# Mutating a nanobody against antibiotic biosynthesis monooxygenase

The surface covered by this nanobody consisted mainly of a helix and the following loop on an antibiotic biosynthesis monooxygenase from Pseudomonadota. It offered a mix of hydrophobic side chains, charges and accessible backbone.

Target sequence: MFLAMNRFQVIKDKAGDFEAMWLGRDSDLPNNPGFVEFRLLRGPEHEDYILYASHTFWESEADFVTWTKSESFRKAHKNAGKASDPVTIGHPNFESFETLQTIGKSGG

Starting nanobody (VHH): QLQLVESGGGLVQAGGSLRLSCTASGSVEMMGWFRQGPGKEREFVAYIWIDSDRIYYADSVKGRFTISRDNAKNTLYLQMNSLKSEDTAVYYCAAKDEDNPFKPVWGKGTRVTVSS

A model of the two together, with the target as the first chain:
């Protein structure tokens, strides 16, 4: 399994605006081949920002790369960088990981 | 499938009040209000994360609008006070189903008209 992760440094008084973007978002991400799971995560509060992360699991890196070239991806990112009042400090930090081990809950 | 039913819209004079309600037919993780004014794009108004009770308001309505819930009726309320003409819009309830969080569910909308 392949994990694509974005880490966002969200401006504290803009955290509500950041989260509201996810409420109204209409995305066909789950319909893309190889998609496994998505999580939006609210992390710790720091002095100047709140950490947020998105976790997107794919069956393979190839499936992720195929998605980045799709119309689905282009539509989701067509307005990137056009906000006149940004909600994050800088750009998201993108990181990716190969899964080496998965341990589920016992009994399930 | 998740369904949302709004009510409570109407005509009101500037400075007046209205209360909107939205009833969800099933479990939701996030629920809130958007609005679309004449010739404008849809914009967020307020939302709540159901499990944590974390609430956020758009700057334009902060201090004038209040979200509350009736968990027994699975209903979200929006109390709108000190209404202004720029609050005139169709107000839409929106929710994220915990089983399909990538496609928001929208109500049909309820019209609010604020006259001067």
């Amino acid at each position: 399994m392949f994990l694509a992760m974005n880490r966002f440094q969200v401006i504290k008084d803009k955290a509500g605006d950041f989260e509201a973007m996810w409420l109204g978002r209409d995305s066909d991400l789950p319909n893309n081949p190889g998609f496994v799971e998505f999580r939006l995560l609210r992390g710790p509060e720091h002095e100047d920002y709140i950490l947020y992360a998105s976790h997107t699991f794919w069956e393979s890196e190839a499936d992720f790369v195929t998605w980045t070239k799709s119309e689905s991806f282009r539509k989701a990112h067509k307005n990137a960088g056009k906000a006149s009042d940004p909600v994050t400090i800088g750009h998201p930090n993108f990181e990716s990981f190969e899964t080496l081990q998965t341990i589920g809950k016992s009994g399930g | 499938q998740l369904q949302l039913v709004e009510s409570g819209g109407g005509l009101v004079q500037a400075g007046g009040s209205l209360r909107l309600s939205c009833t969800a037919s099933g479990s939701v993780e996030m629920m809130g209000w958007f609005r679309q004014g004449p010739g404008k794009e849809r914009e967020f108004v307020a939302y709540i994360w159901i499990d944590s009770d974390r609430i956020y308001y758009a700057d334009s309505v902060k201090g004038r609008f209040t979200i509350s819930r009736d968990n027994a009726k699975n209903t979200l309320y929006l109390q709108m006070n000190s209404l202004k003409s720029e609050d005139t819009a169709v107000y839409y309830c929106a929710a994220k189903d915990e089983d399909n969080p990538f496609k928001p569910v929208w109500g049909k909308g309820t019209r609010v008209t604020v006259s001067s």

All effects described here come from scoring computationally predicted structures, and none was confirmed by experiment. Numbering runs sequentially along each chain, without an antibody scheme. Each step was made on the current lead, initially the starting nanobody.

## Step 1: Met30 to Ile, Pro104 to Trp

Mutating the nanobody's Met30 to Ile in CDR1 and Pro104 to Trp in CDR3 was predicted to weaken binding greatly. Met30 had rested on target Leu23, and Pro104 on target Arg25 and Asp26. The variant could not be placed reliably, and the two effects could not be separated.

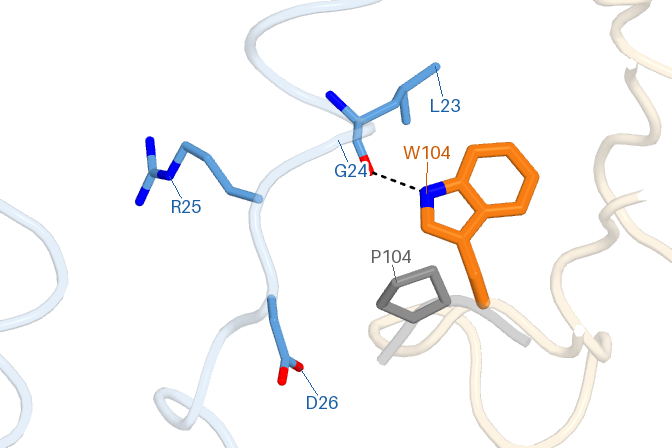
Pro104 to Trp near target Leu23 through Asp26, with the old side chain gray, the new one orange and target residues blue. Here and below, any dashes link polar atoms that lie close in one sampled model; the text counts only contacts that most of the models share.

## Step 2: Gly32 to Met, Pro104 to Asp

Gly32 to Met with Pro104 to Asp ranked far lower. Gly32, at the end of CDR1, had only grazed target Leu23. No dependable complex emerged, so crowding by methionine and repulsion between aspartate and target Asp26 remained possibilities.

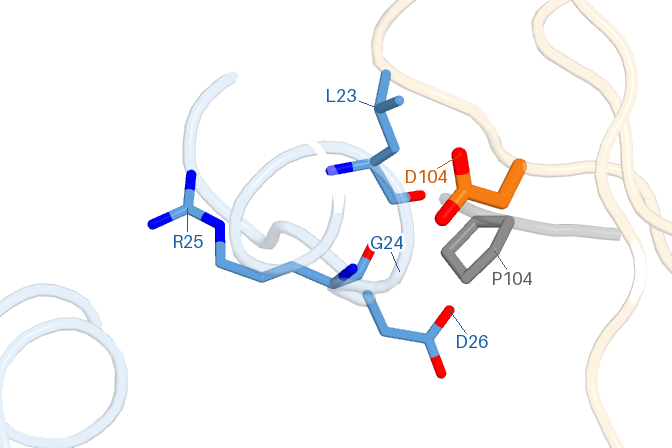
Pro104 to Asp beside target Leu23, Gly24, Arg25 and Asp26.

## Step 3: Met30 to Ile, Phe102 to His

Met30 to Ile with Phe102 to His, in CDR3, left predicted binding about the same. Isoleucine still met target Leu23. Histidine preserved the backbone hydrogen bond with target Ser27 and the contact with Pro30, but lost the packing against Ser27, Leu29 and Phe38. The pair was not adopted here.

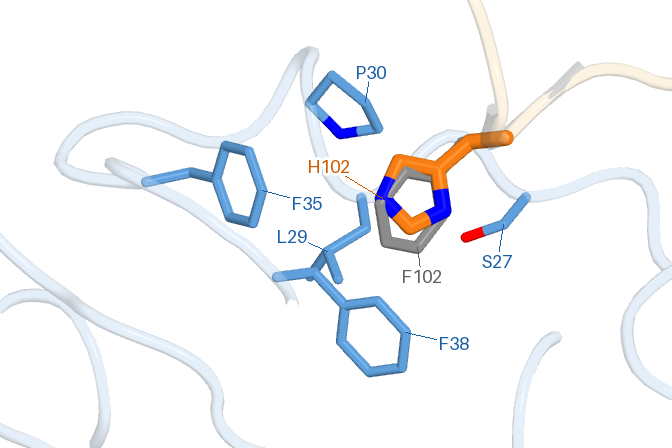
Phe102 to His among target Ser27, Leu29, Pro30 and Phe38.

## Step 4: Tyr47 to Thr, Arg54 to Asn

The modelled interaction got weaker with Tyr47 to Thr and Arg54 to Asn, both in the CDR2 region. Tyr47 had hydrogen-bonded to target Gly16 and Glu19, while Arg54 had formed a salt bridge with Glu19, close to the target's like-charged Arg42. Losing those bonds may have outweighed any relief from repulsion, although the new arrangement was uncertain.

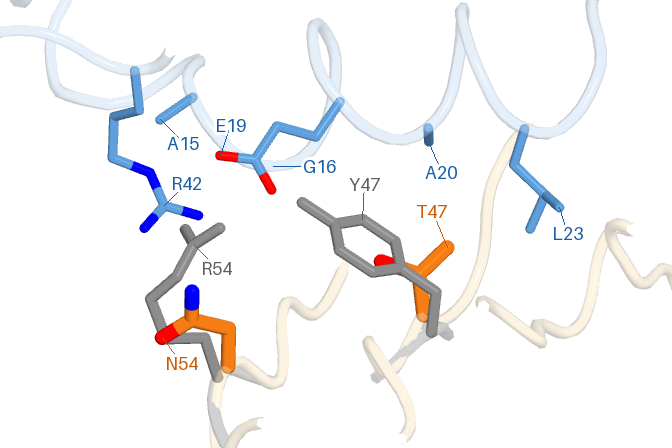
Tyr47 to Thr and Arg54 to Asn with target Gly16, Glu19 and Arg42.

## Step 5: Tyr47 to Arg, Lys96 to Gly

Combining Tyr47 to Arg with Lys96 to Gly was predicted to diminish binding sharply. Lys96, in CDR3, had touched target Leu23 and hydrogen-bonded to the backbone of Trp22 and Arg25. Glycine has no side chain for that job, but either mutation could have been responsible, and the model settled on no clear binding mode.

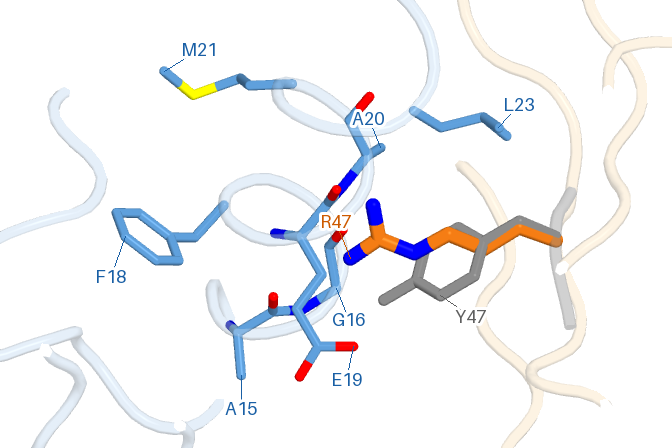
Tyr47 to Arg, overlaid on the earlier design's pose, near target Gly16, Glu19 and Ala20.

## Step 6: Lys103 to Ala

On its own, Lys103 to Ala ranked lower. This CDR3 lysine had formed a salt bridge with target Asp26. The variant's contacts were unresolved, but removing a positive charge beside an acid was a plausible cost.

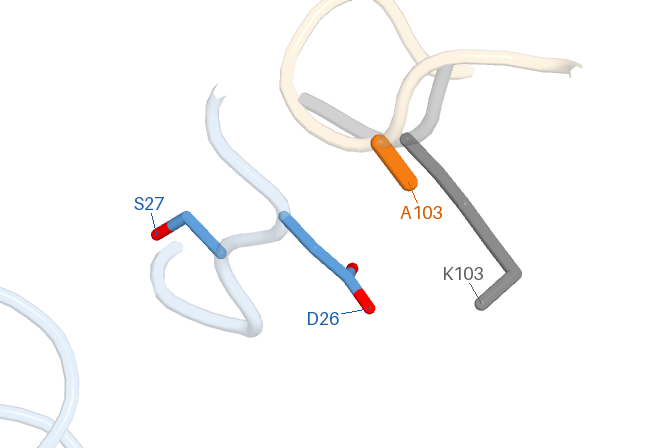
Lys103 to Ala next to target Asp26 and Ser27.

## Step 7: Ala94 to Trp, Phe102 to Leu

The ranking hardly moved with Ala94 to Trp and Phe102 to Leu, so neither was kept. At the base of CDR3, tryptophan retained alanine's contact with target Leu23 and added Gly24, while Leu102 found no stable partner. Nanobody Asp59 gained a salt bridge with target Lys14, but Phe34 and Tyr47 of the nanobody lost some helix contacts. Gains and losses may have cancelled.

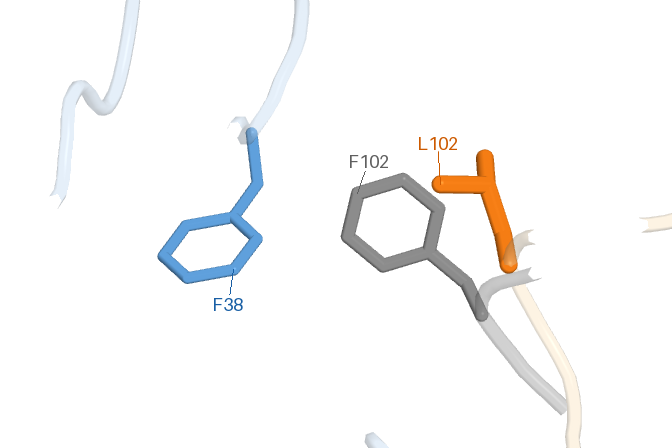
Phe102 to Leu near target Phe38, with the old binder overlaid on the new pose.

## Step 8: Gly32 to Glu

With Gly32 to Glu, the nanobody was predicted to bind far worse. Its placement was unreliable, but a long, charged side chain probably fitted poorly where glycine had just brushed the target's hydrophobic Leu23.

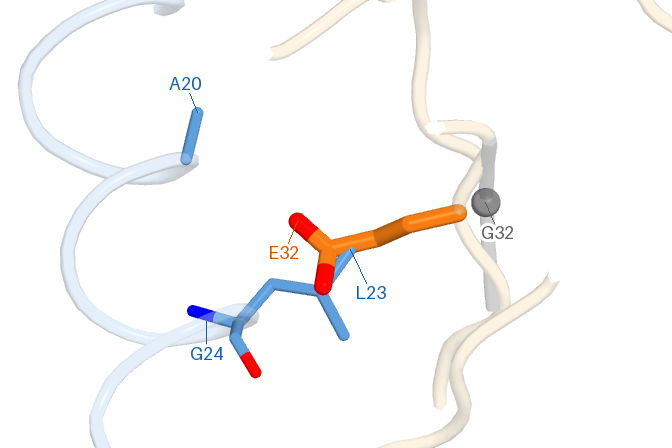
Gly32 to Glu, overlaid on the earlier design's pose, with target Ala20, Leu23 and Gly24.

## Step 9: Phe102 to Val

Phe102 to Val was predicted to weaken binding. Short, branched valine may have been unable to replace a ring reaching target Leu29, Pro30 and Phe38, though no trustworthy geometry was available to check this.

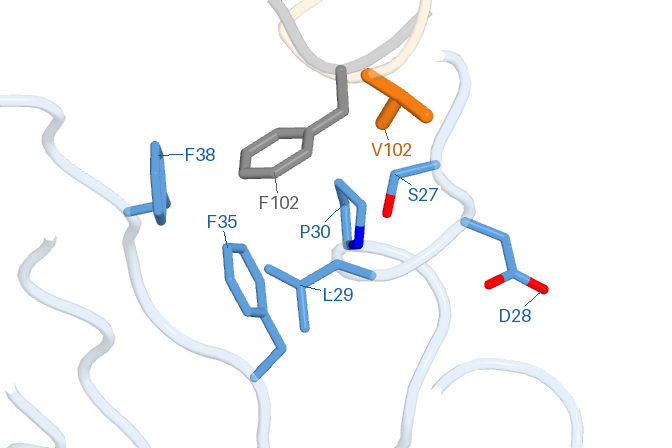
Phe102 to Val, overlaid on the earlier design's pose, with target Ser27, Leu29, Pro30 and Phe38.

## Step 10: Pro104 to Thr

Pro104 to Thr was predicted to boost binding, and this variant became the current lead. Proline had simply leaned against target Arg25 and Asp26. Threonine hydrogen-bonded to the backbone of target Leu23 and Arg25, and its own backbone bonded to Asp26. Proline lacks both a hydroxyl and a backbone NH, so these added donors probably explained the gain. Nanobody Lys103 still touched Asp26 but lost its salt bridge.

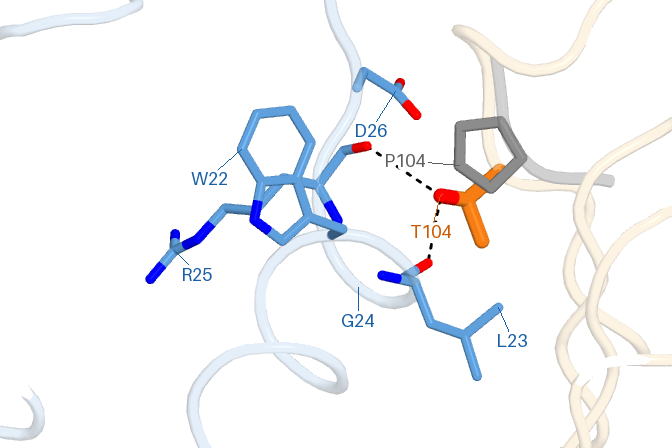
Pro104 to Thr alongside target Trp22 through Asp26.

## Step 11: Tyr47 to Ile

The modelled interaction got stronger with Tyr47 to Ile, which was carried forward. Isoleucine gave up tyrosine's hydrogen bonds but stayed against target Glu19, Ala20 and Leu23. Meanwhile, nanobody Tyr56 reached target Ala15 and hydrogen-bonded to Glu19. The smaller hydrophobic residue may have let its neighbour take over the polar role.

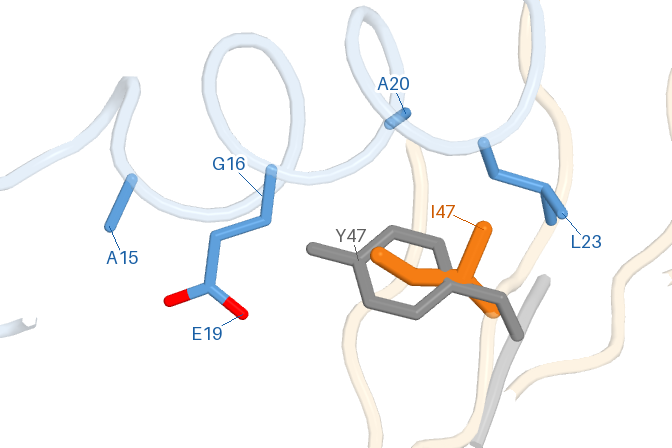
Tyr47 to Ile facing target Ala15, Gly16, Glu19, Ala20 and Leu23.

## Step 12: Trp49 to His

Trp49 to His, in CDR2, ranked about level and was not retained. Histidine kept the hydrogen bond to target Glu19 while losing contact with Leu40, suggesting that a ring NH mattered more than ring size.

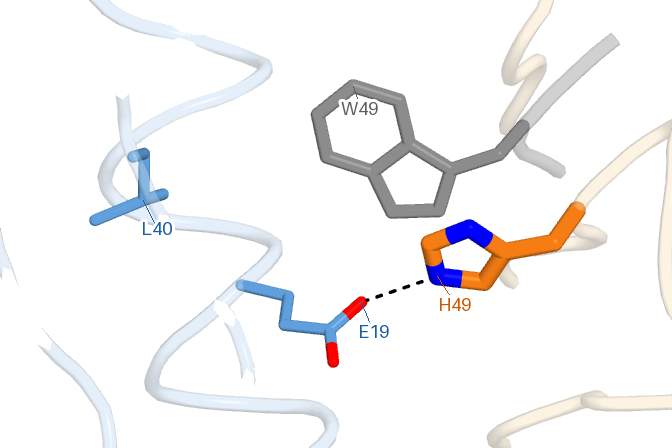
Trp49 to His with target Glu19 and Leu40.

## Step 13: Phe102 to Leu

Made alone, Phe102 to Leu gave a nanobody predicted to bind worse. Both residues made the backbone hydrogen bond with target Ser27 and lay against Ser27 and Pro30, so the contacts did not explain the drop.

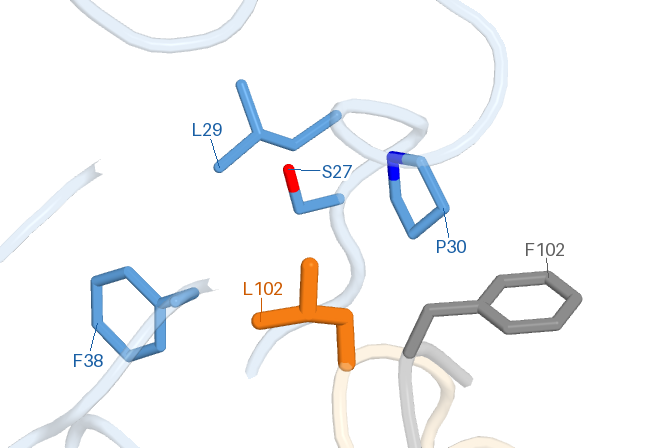
Phe102 to Leu among target Ser27, Leu29, Pro30 and Phe38.

## Step 14: Ala95 to Arg

Predicted binding was essentially unchanged by Ala95 to Arg, and the current lead stood. Either residue only skimmed target Leu23 from the base of CDR3. Although neighbouring contacts shifted, this side chain seemed peripheral.

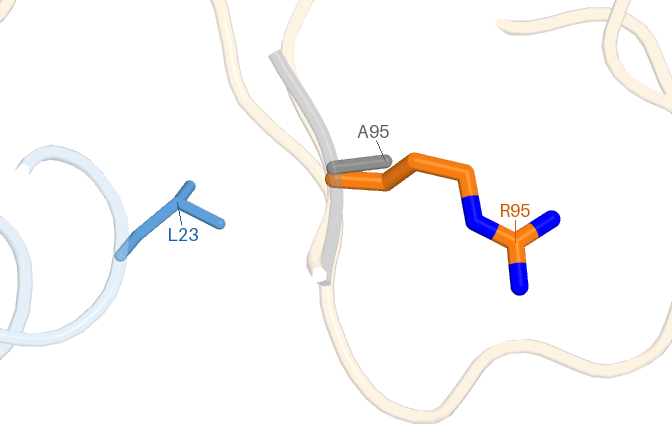
Ala95 to Arg near target Leu23.

## Step 15: Trp49 to Phe, Ala94 to Ile

Trp49 to Phe with Ala94 to Ile ranked far lower, yielding no convincing complex. Phenylalanine cannot donate the hydrogen bond that tryptophan and histidine gave target Glu19. Isoleucine's branching might also have fitted badly against target Leu23, though size alone was an unlikely cause, given Trp94 in step 7.

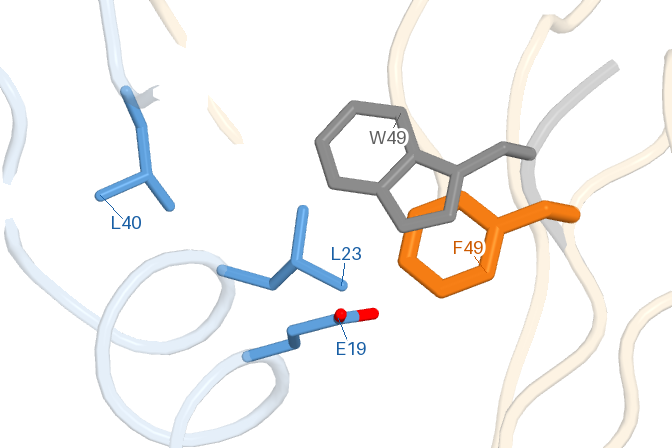
Trp49 to Phe with target Glu19, Leu23 and Leu40.

## Step 16: Thr104 to Glu

Thr104 to Glu made the modelled interaction much weaker. Glutamate kept a hydrogen bond to the backbone of target Arg25 and touched Gly24, but lost the bonds to Leu23 and Asp26. Nanobody Phe34 and Trp106 also lost contact with Gly24. The longer acid may have disturbed the fit and repelled Asp26.

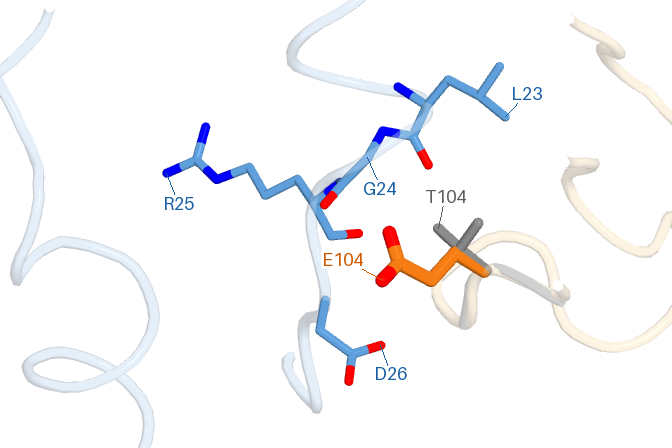
Thr104 to Glu beside target Leu23 through Asp26.

## Step 17: Met30 to Ile, Phe102 to His

Met30 to Ile with Phe102 to His was predicted to strengthen binding this time, and both were kept. Ile30 maintained the contact with target Leu23. His102 retained the backbone bond to target Ser27 and the contact with Pro30, though it no longer packed against Ser27.

Unlike in step 3, Phe102 in the current lead already lacked contacts with target Leu29 and Phe38, so replacing it may have cost less. No new contact explained the gain, and neither mutation could be credited alone.

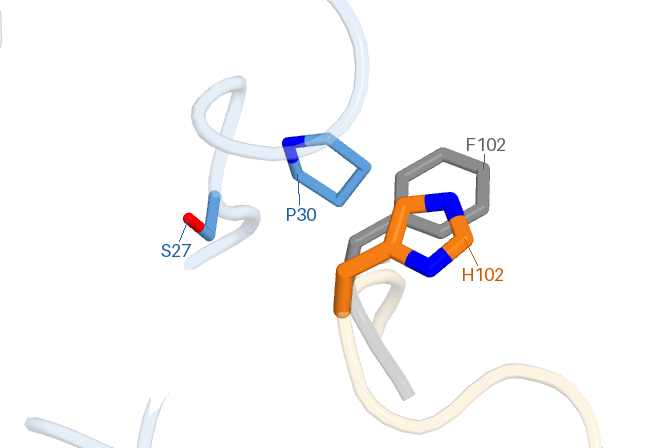
Phe102 to His with target Ser27 and Pro30.

## The resulting design

The best design carried Met30 to Ile, Tyr47 to Ile, Phe102 to His and Pro104 to Thr. It ranked far higher than the start, with a confidently predicted interface.

Final sequence: QLQLVESGGGLVQAGGSLRLSCTASGSVEIMGWFRQGPGKEREFVAIIWIDSDRIYYADSVKGRFTISRDNAKNTLYLQMNSLKSEDTAVYYCAAKDEDNPHKTVWGKGTRVTVSS

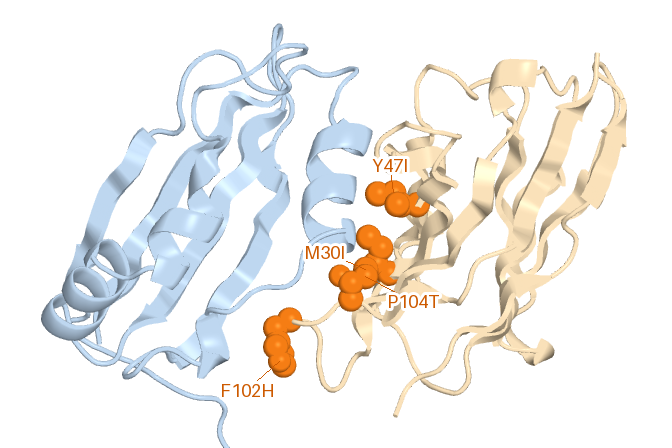
The whole final complex, with the target pale blue, the binder pale orange and side chains that differ from the start as orange spheres.

## What this target wants from a binder

The predictions favored covering target Leu23 with nanobody Ile30, Phe34, Ile47, Ala94 and Lys96, and surrounding that patch with polar contacts. Target Glu19 took hydrogen bonds from nanobody Tyr56 and a ring NH at position 49, while target Lys14 paired with nanobody Asp59. Along the target loop, the preferred binder residues were a small hydrogen-bonding threonine at 104, lysine at 103 near Asp26, and a flat ring at 102 against Pro30.

The predictions disfavored glutamate at binder positions 32 and 104, alanine at 103, and valine or leucine as single changes at 102. Methionine at 32, tryptophan or aspartate at 104, and removing the donors at 49, 54 or 96 also looked risky, though that evidence came only from paired mutations.